# Ranking point mutants of a minibinder against a macro domain-containing protein

The target was a macro domain-containing protein.

Target sequence: MTIIAQMGDLTKIKCDAIVNPANSYGFMGGGVAGAIKRMGGTQIENEAIAKAPIPVGSAVFTTAGNLPCSYVIHAPTMEQPAMRIGIENVKIATLAALQLGVELKLSSIAIPGMGTGVGGVPVSEAAEAIVDIAKGFEKKIDKIILIDRNQEMVSYFKKFI

Starting binder sequence: MDYDELLKTEEGIREAAKIIKKELKEKYGDKISDEIIDNFIDELERFLKENLKKGKNVREALEYYLKDVDYEVGELLQ

Folding the sequences together gives this model.
């Protein structure tokens, strides 16, 4: 099992699933969710909304539309868009996403930074929490890719791996 | 613009969303696509309607959301 960190575009990576740091409504207007909707198509959002409400600490999967992956895993960090959150929401969303990845028997999963924009979680703390949770899945998922467009986030991912 | 009276009904929220869409196009239209703006407005309208339904502070929700839009546009332009 390999955990890697890289700079890049989550929506263009080839893997079994990508993680959307969602809200409980399934709305995909901005941030990572907005990029997933724009690149993958509105079908992804429609499927997520149909499975809402998705409690913080749970995850659901959808098809991936035009994305080069099989699934999108929607793991809410917040109950509604534009909400400040604590580090615990990052931890339980990451855990829920990886647990669902195991249930789906995924060989690879890509995880972006979570909770750091309007969510208000410091980049270093979010990165540490994501890496710590991912290490718990080292024997269950062959490849975990921590990917972000933000160089500071990727640097902290690498630091904590 | 003062959105307070518009934000009291679902019909008013739809009208406010149209006004905000025009304002976002004026502010960012030469920098980001219409599709990106439409996605923000679609989410904003749904979000404000949910806050209205639940008796939450719709104006505060709008203000927080617009700060998120400013942040998100900044990230897209890097």
């Amino acid at each position: 099992m390999t955990i890697i960190a890289q700079m890049g575009d989550l929506t263009k990576i080839k893997c079994d699933a990508i993680v959307n740091p969602a809200n409980s409504y399934g709305f995909m207007g901005g941030g990572v969710a907005g990029a997933i909707k724009r690149m993958g198509g509105t079908q992804i959002e429609n499927e997520a909304i149909a499975k809402a409400p998705i409690p913080v600490g749970s995850a659901v999967f959808t098809t991936a539309g035009n994305l080069p992956c099989s699934y999108v895993i929607h793991a809410p960090t917040m109950e509604q868009p534009a909400m400040r959150i604590g580090i615990e929401n990052v931890k339980i969303a990451t855990l829920a996403a990886l647990q669902l990845g195991v249930e789906l028997k995924l060989s690879s999963i890509a995880i972006p930074g979570m909770g750091t924009g309007v969510g208000g979680v410091p980049v270093s703390e979010a990165a540490e929490a994501i890496v710590d949770i991912a290490k718990g899945f080292e024997k269950k998922i062959d490849k975990i890719i921590l990917i972000d467009r933000n160089q500071e986030m990727v640097s902290y991912f690498k630091k904590f791996i | 613009m003062d959105y307070d009276e518009l934000l009291k009904t679902e019909e008013g929220i739809r009208e406010a969303a149209k006004i905000i869409k025009k304002e976002l196009k004026e502010k960012y239209g030469d920098k980001i696509s219409d599709e990106i703006i439409d996605n923000f407005i679609d989410e904003l309208e749904r979000f404000l309607k949910e806050n209205l339904k639940k008796g939450k502070n719709v104006r505060e929700a709008l203000e927080y959301y617009l700060k998120d839009v400013d942040y998100e546009v900044g990230e897209l332009l890097q």

Nothing was measured at the bench: all structures and effects on binding are computed predictions.

## E to Q at position 50

Changing E to Q at binder position 50 gave a lower predicted affinity than that of the starting design, which served as the first reference. E50, in helix 3, had rested against target Y25. Glutamine keeps nearly the same shape without the charge, yet the mutant could not be placed reliably on the target. The original contact did not explain why.

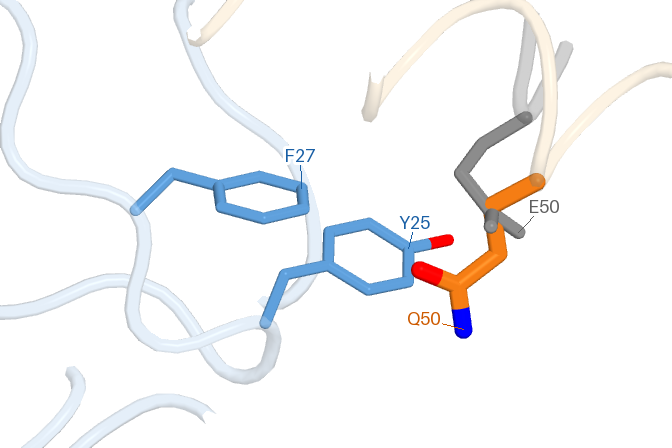
E to Q at position 50, with the old side chain in gray, the new one in orange, and target Y25 and F27 in blue. Throughout, dashed lines are the polar contacts of just the one model drawn; a bond that most other predictions lack is treated as absent in the text.

## Y to F at position 65

The calculation disfavored Y to F at position 65. In the reference, this helix 4 tyrosine only grazed target P81 and A82. Removing its hydroxyl left the binding mode uncertain, which such marginal contacts did not account for, and the tyrosine stayed.

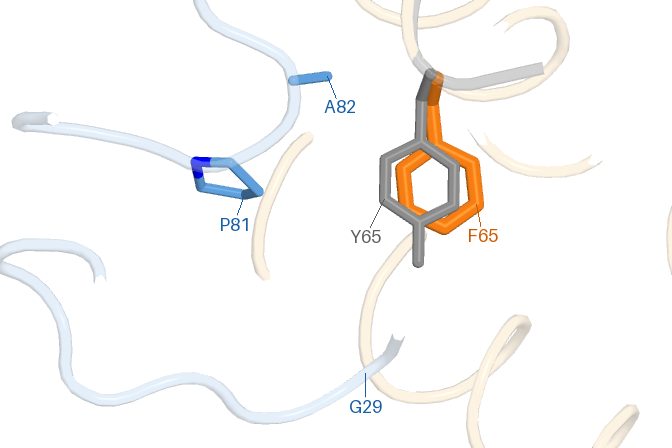
Y to F at position 65, overlaid on the reference pose, with target G29, P81 and A82.

## R to V at position 46

The mutant with R to V at position 46 was expected to be a weaker binder. From helix 3, R46 had lain against target F27 and formed a salt bridge with target E45. No dependable arrangement emerged with valine, which has no charge to offer the glutamate and was probably too short to replace the packing.

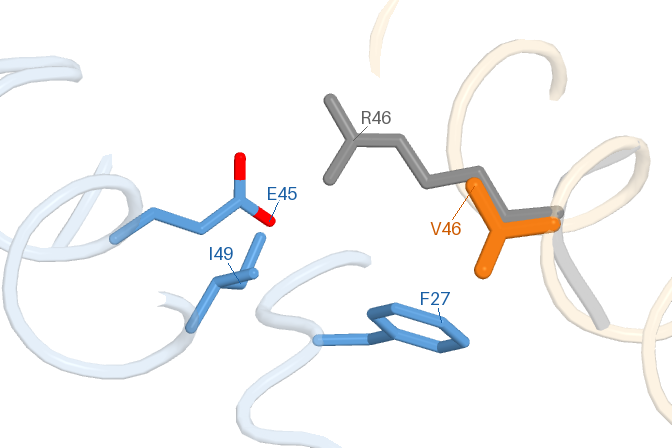
R to V at position 46, overlaid on the reference pose, with target F27, E45 and I49.

## L to I at position 76

Mutating L to I at position 76 was expected to reduce affinity. L76, in helix 4, had only brushed target R38, and the mutant's placement was too uncertain to interpret. Isoleucine branches next to the backbone and suits helices less well than leucine, so the cost may have arisen within the binder.

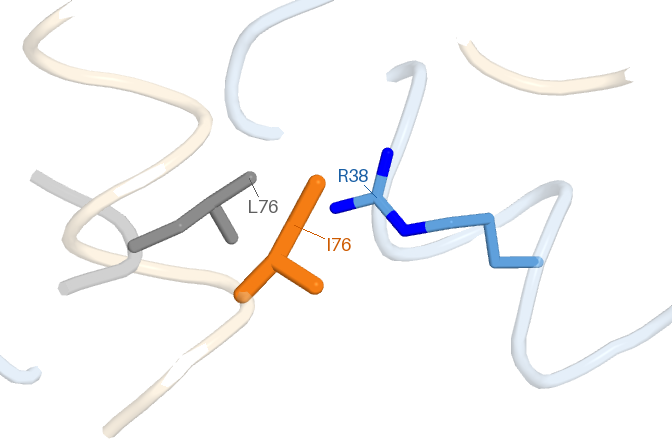
L to I at position 76, with target R38.

## N to D at position 39

With N to D at position 39, the binder was predicted to bind more tightly. N39, in helix 3, had simply leaned on target K37. The aspartate packed against target G29, K37 and R38 and formed salt bridges with both basic residues.

The two side chains are almost the same size, so the likely benefit was a negative charge placed beside a positive patch without added bulk. This mutant became the reference.

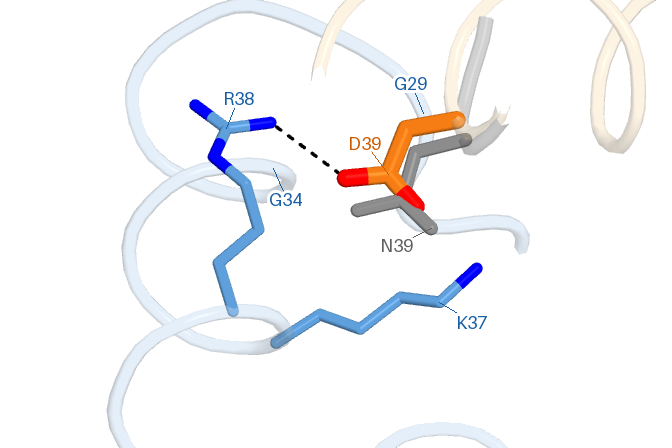
N to D at position 39, with target G29, G34, K37 and R38.

## I to W at position 36

Predicted affinity was far lower than the new reference's after I to W at position 36. I36 had sat against target R38, about a helical turn from binder D39. The mutant had no well-defined position on the target, perhaps because the large indole ring did not fit where isoleucine had.

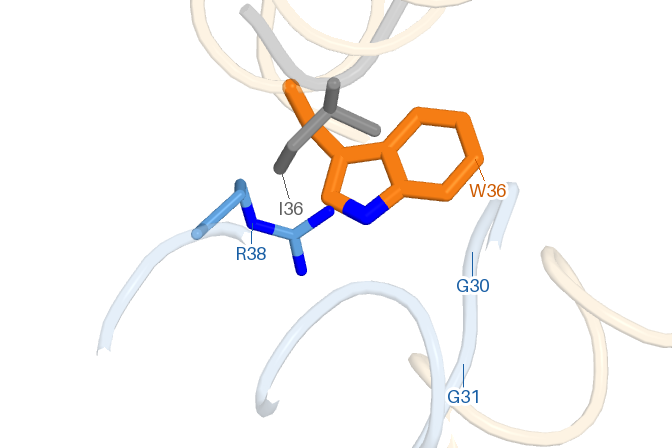
I to W at position 36, with target G30, G31 and R38.

## F to A at position 40

The mutation F to A at position 40 was strongly disfavored by the calculation. F40, in helix 3, had covered target G30 in a glycine-rich loop. Glycine leaves the backbone accessible, giving an aromatic ring a surface to lie on. Alanine presumably could not reach that surface, and the modelled complex was unreliable.

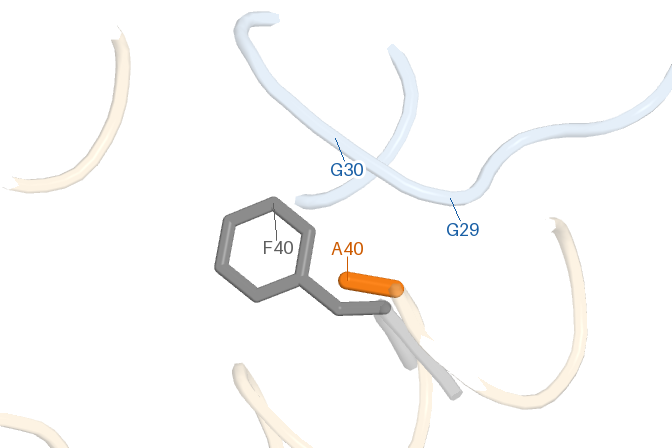
F to A at position 40, with target G29 and G30.

## I to L at position 36

Exchanging I to L at position 36 was expected to reduce affinity sharply. Isoleucine's contact with target R38 gave way to an uncertain binding mode. Leucine has the same volume and similar hydrophobicity, which suggested that the shape of the side chain mattered here as well as its size.

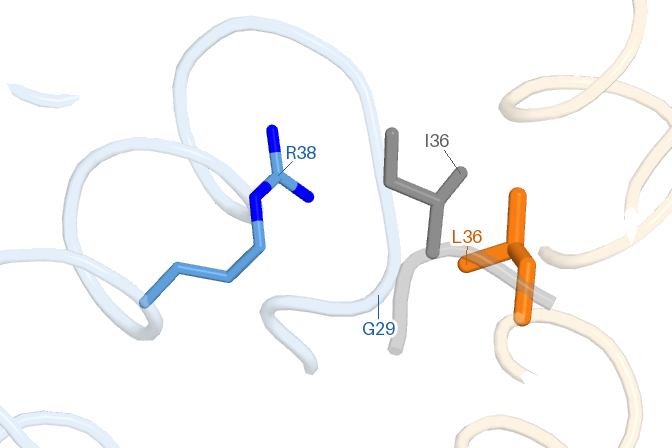
I to L at position 36, with target G29 and R38.

## E to V at position 50

The change of E to V at position 50 was expected to enhance affinity. In the current reference, E50 touched target Y25 and F27, and valine kept both partners.

A compact hydrocarbon probably suited these aromatic rings better than a carboxylate, which is costly to withdraw from water. That reading also fit the glutamine mutant, which had lost the charge but remained polar. V50 joined D39 in the reference.

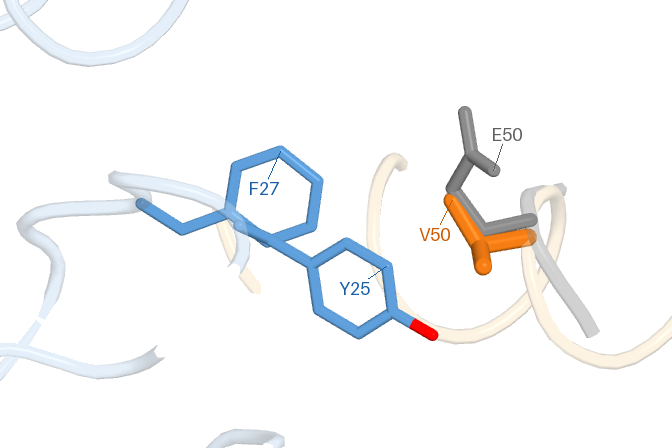
E to V at position 50, with target Y25 and F27.

## I to E at position 36

The mutant carrying I to E at position 36 was predicted to bind more weakly. Glutamate still lay against target R38 and added a salt bridge to it. Elsewhere, binder N51 gained a hydrogen bond to target Q80, binder Y71 gained one to the backbone of target T116, and binder Y65 met target A82. Binder D68 lost contact with target V118.

These contacts alone did not explain the result. Possibly, with binder D39 already paired to the arginine, another nearby acid was worth less than isoleucine's nonpolar fit. I36 was retained.

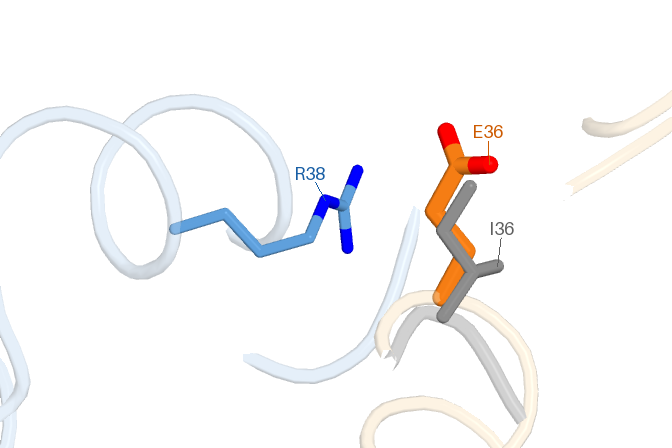
I to E at position 36, with target R38.

## Y to F at position 65, alongside D39 and V50

In this background, Y to F at position 65 gave a much lower predicted affinity. Y65 now rested on target P81, and the phenylalanine mutant could not be positioned with confidence. The hydroxyl thus seemed to matter in both backgrounds, although no hydrogen bond from it to the target was seen.

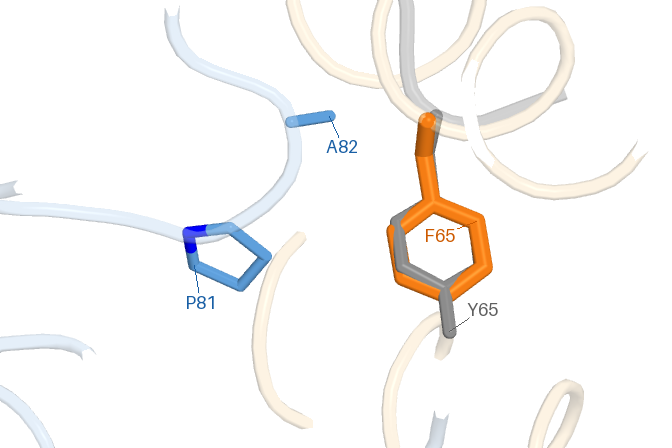
Y to F at position 65, with target P81 and A82.

## D to I at position 68

The calculation disfavored D to I at position 68 in helix 4. Both side chains contacted target A82 and V118. Around them, binder Y64 gained packing and a backbone hydrogen bond with target A82, and binder E72 reached target V118, while binder Y65 came away from target P81.

Isoleucine might seem a natural match for alanine and valine, but the loss of the Y65 contact may have outweighed any benefit. The cause remained unclear, and D68 stayed.

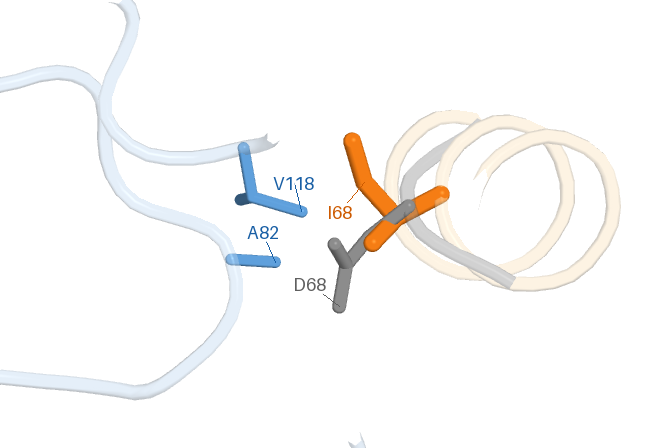
D to I at position 68, with target A82 and V118.

## R to I at position 46

A much weaker binder was expected from R to I at position 46. Arginine had combined packing against target F27 with a salt bridge to target E45, whereas isoleucine yielded no trustworthy complex. Together with the valine mutant, this suggested that hydrophobic surface could not replace a long, positive side chain.

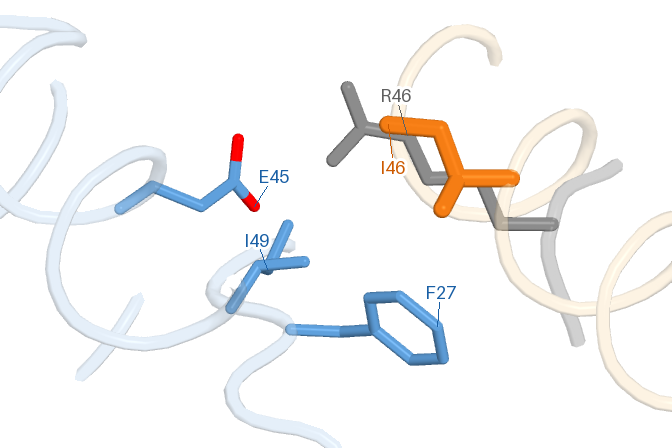
R to I at position 46, with target F27, E45 and I49.

## E to N at position 75

Predicted affinity was essentially unchanged by E to N at position 75. E75, in helix 4, had only skimmed target N150, and the asparagine made no persistent contact with the target. The position appeared to be peripheral, and the mutation was not carried forward.

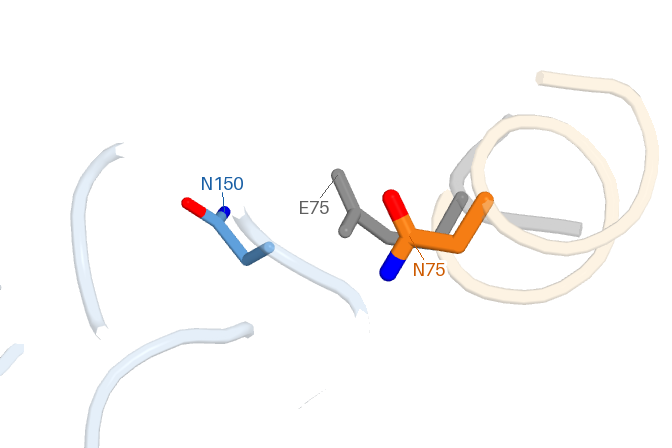
E to N at position 75, with target N150.

## R to Y at position 46

With R to Y at position 46, the binder was predicted to bind far more weakly. Arginine's contacts with target F27 and E45 gave way to a poorly defined complex. Tyrosine can in principle stack on phenylalanine, but it cannot form a salt bridge with glutamate, which again pointed to the value of the charge.

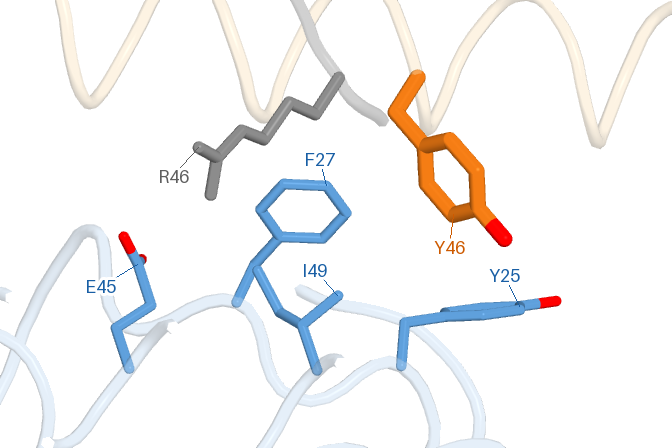
R to Y at position 46, with target Y25, F27, E45 and I49.

## D to A at position 39

Trimming D to A at position 39 was expected to reduce affinity greatly. It removed the carboxylate that paired with target K37 and R38 and shortened a side chain that also touched target G29. The mutant found no convincing placement, supporting the inference that these salt bridges helped anchor helix 3.

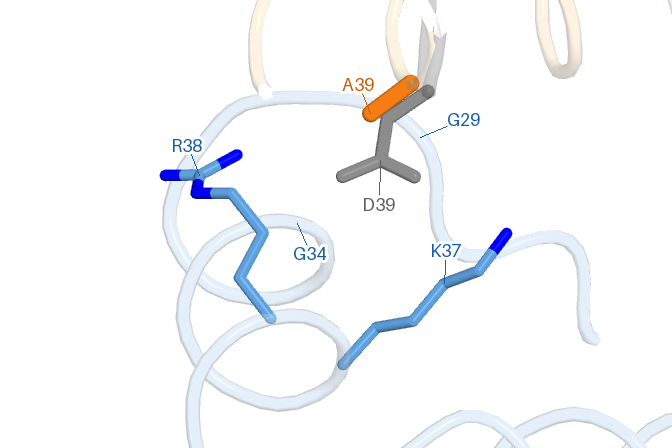
D to A at position 39, with target G29, G34, K37 and R38.

## F to L at position 47

Predicted affinity was much higher with F to L at position 47. F47, in helix 3, had pressed against target Q80 and P81, and leucine kept only the Q80 contact. However, binder E43 gained a hydrogen bond to the backbone of target G30, binder N51 gained one to target Q80, and binder K54 settled against target Y25.

The smaller side chain may have let the helix seat more closely, so that the benefit appeared at other residues. L47 was added to the reference.

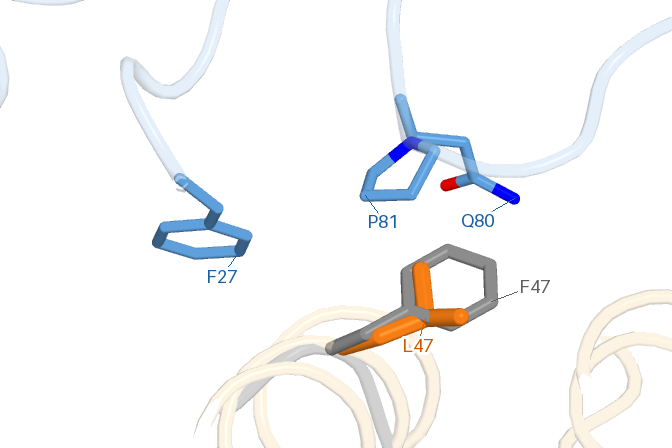
F to L at position 47, with target F27, Q80 and P81.

## R to K at position 46

The mutant with R to K at position 46 was predicted to bind about as tightly as the reference. Lysine preserved both the packing against target F27 and the salt bridge with target E45. Arginine's close approach to the like-charged target K37 was gone, with no evident gain. Either long, positive side chain seemed adequate, and R46 was kept.

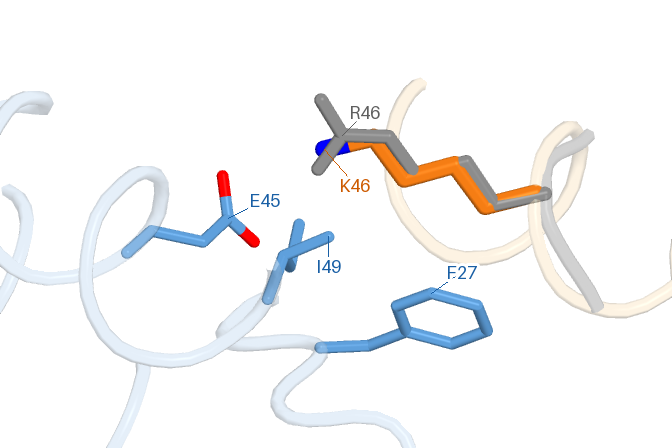
R to K at position 46, with target F27, E45 and I49.

## The final design

The best design combined N to D at position 39, F to L at position 47 and E to V at position 50. Its predicted affinity was far higher than the starting design's, and its interface was modelled with confidence.

Final binder sequence: MDYDELLKTEEGIREAAKIIKKELKEKYGDKISDEIIDDFIDELERLLKVNLKKGKNVREALEYYLKDVDYEVGELLQ

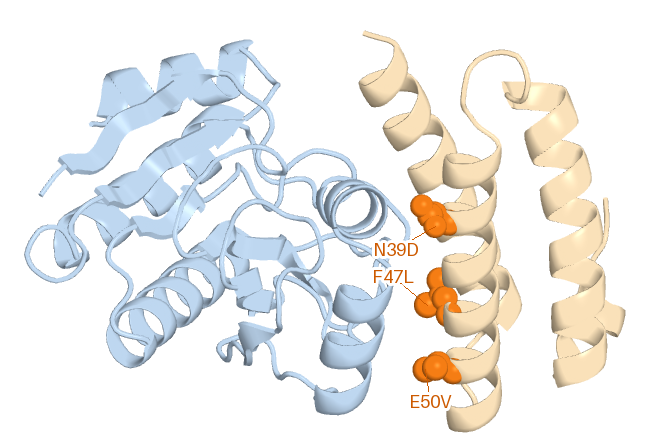
The whole final complex, with the target in pale blue, the binder in pale orange, and the side chains that differ from the start as orange spheres.

## What this target wants from a binder

The predictions favored an interface carried mainly by binder helix 3, with complementary charges in particular places. These were an aspartate at position 39, facing target K37 and R38, and an arginine or lysine at position 46, lying against target F27 and reaching target E45.

Around those charges, the calculation preferred nonpolar side chains of specific shapes: isoleucine at 36 against target R38, phenylalanine at 40 over target G30, leucine at 47 beside target Q80, and valine at 50 on target Y25 and F27. Binder E43 and N51 supplied hydrogen bonds, though neither was varied. On helix 4, tyrosine at 65 and aspartate at 68 were favored over the replacements tried, while position 75 tolerated its one change.

The changes to avoid, according to the predictions, were removing the charge at 39 or 46, cutting position 40 back to alanine, and replacing I36, even with leucine or with a glutamate that added a salt bridge. Glutamine at 50, phenylalanine at 65 and isoleucine at 76 were also disfavored, despite closely resembling the residues they replaced.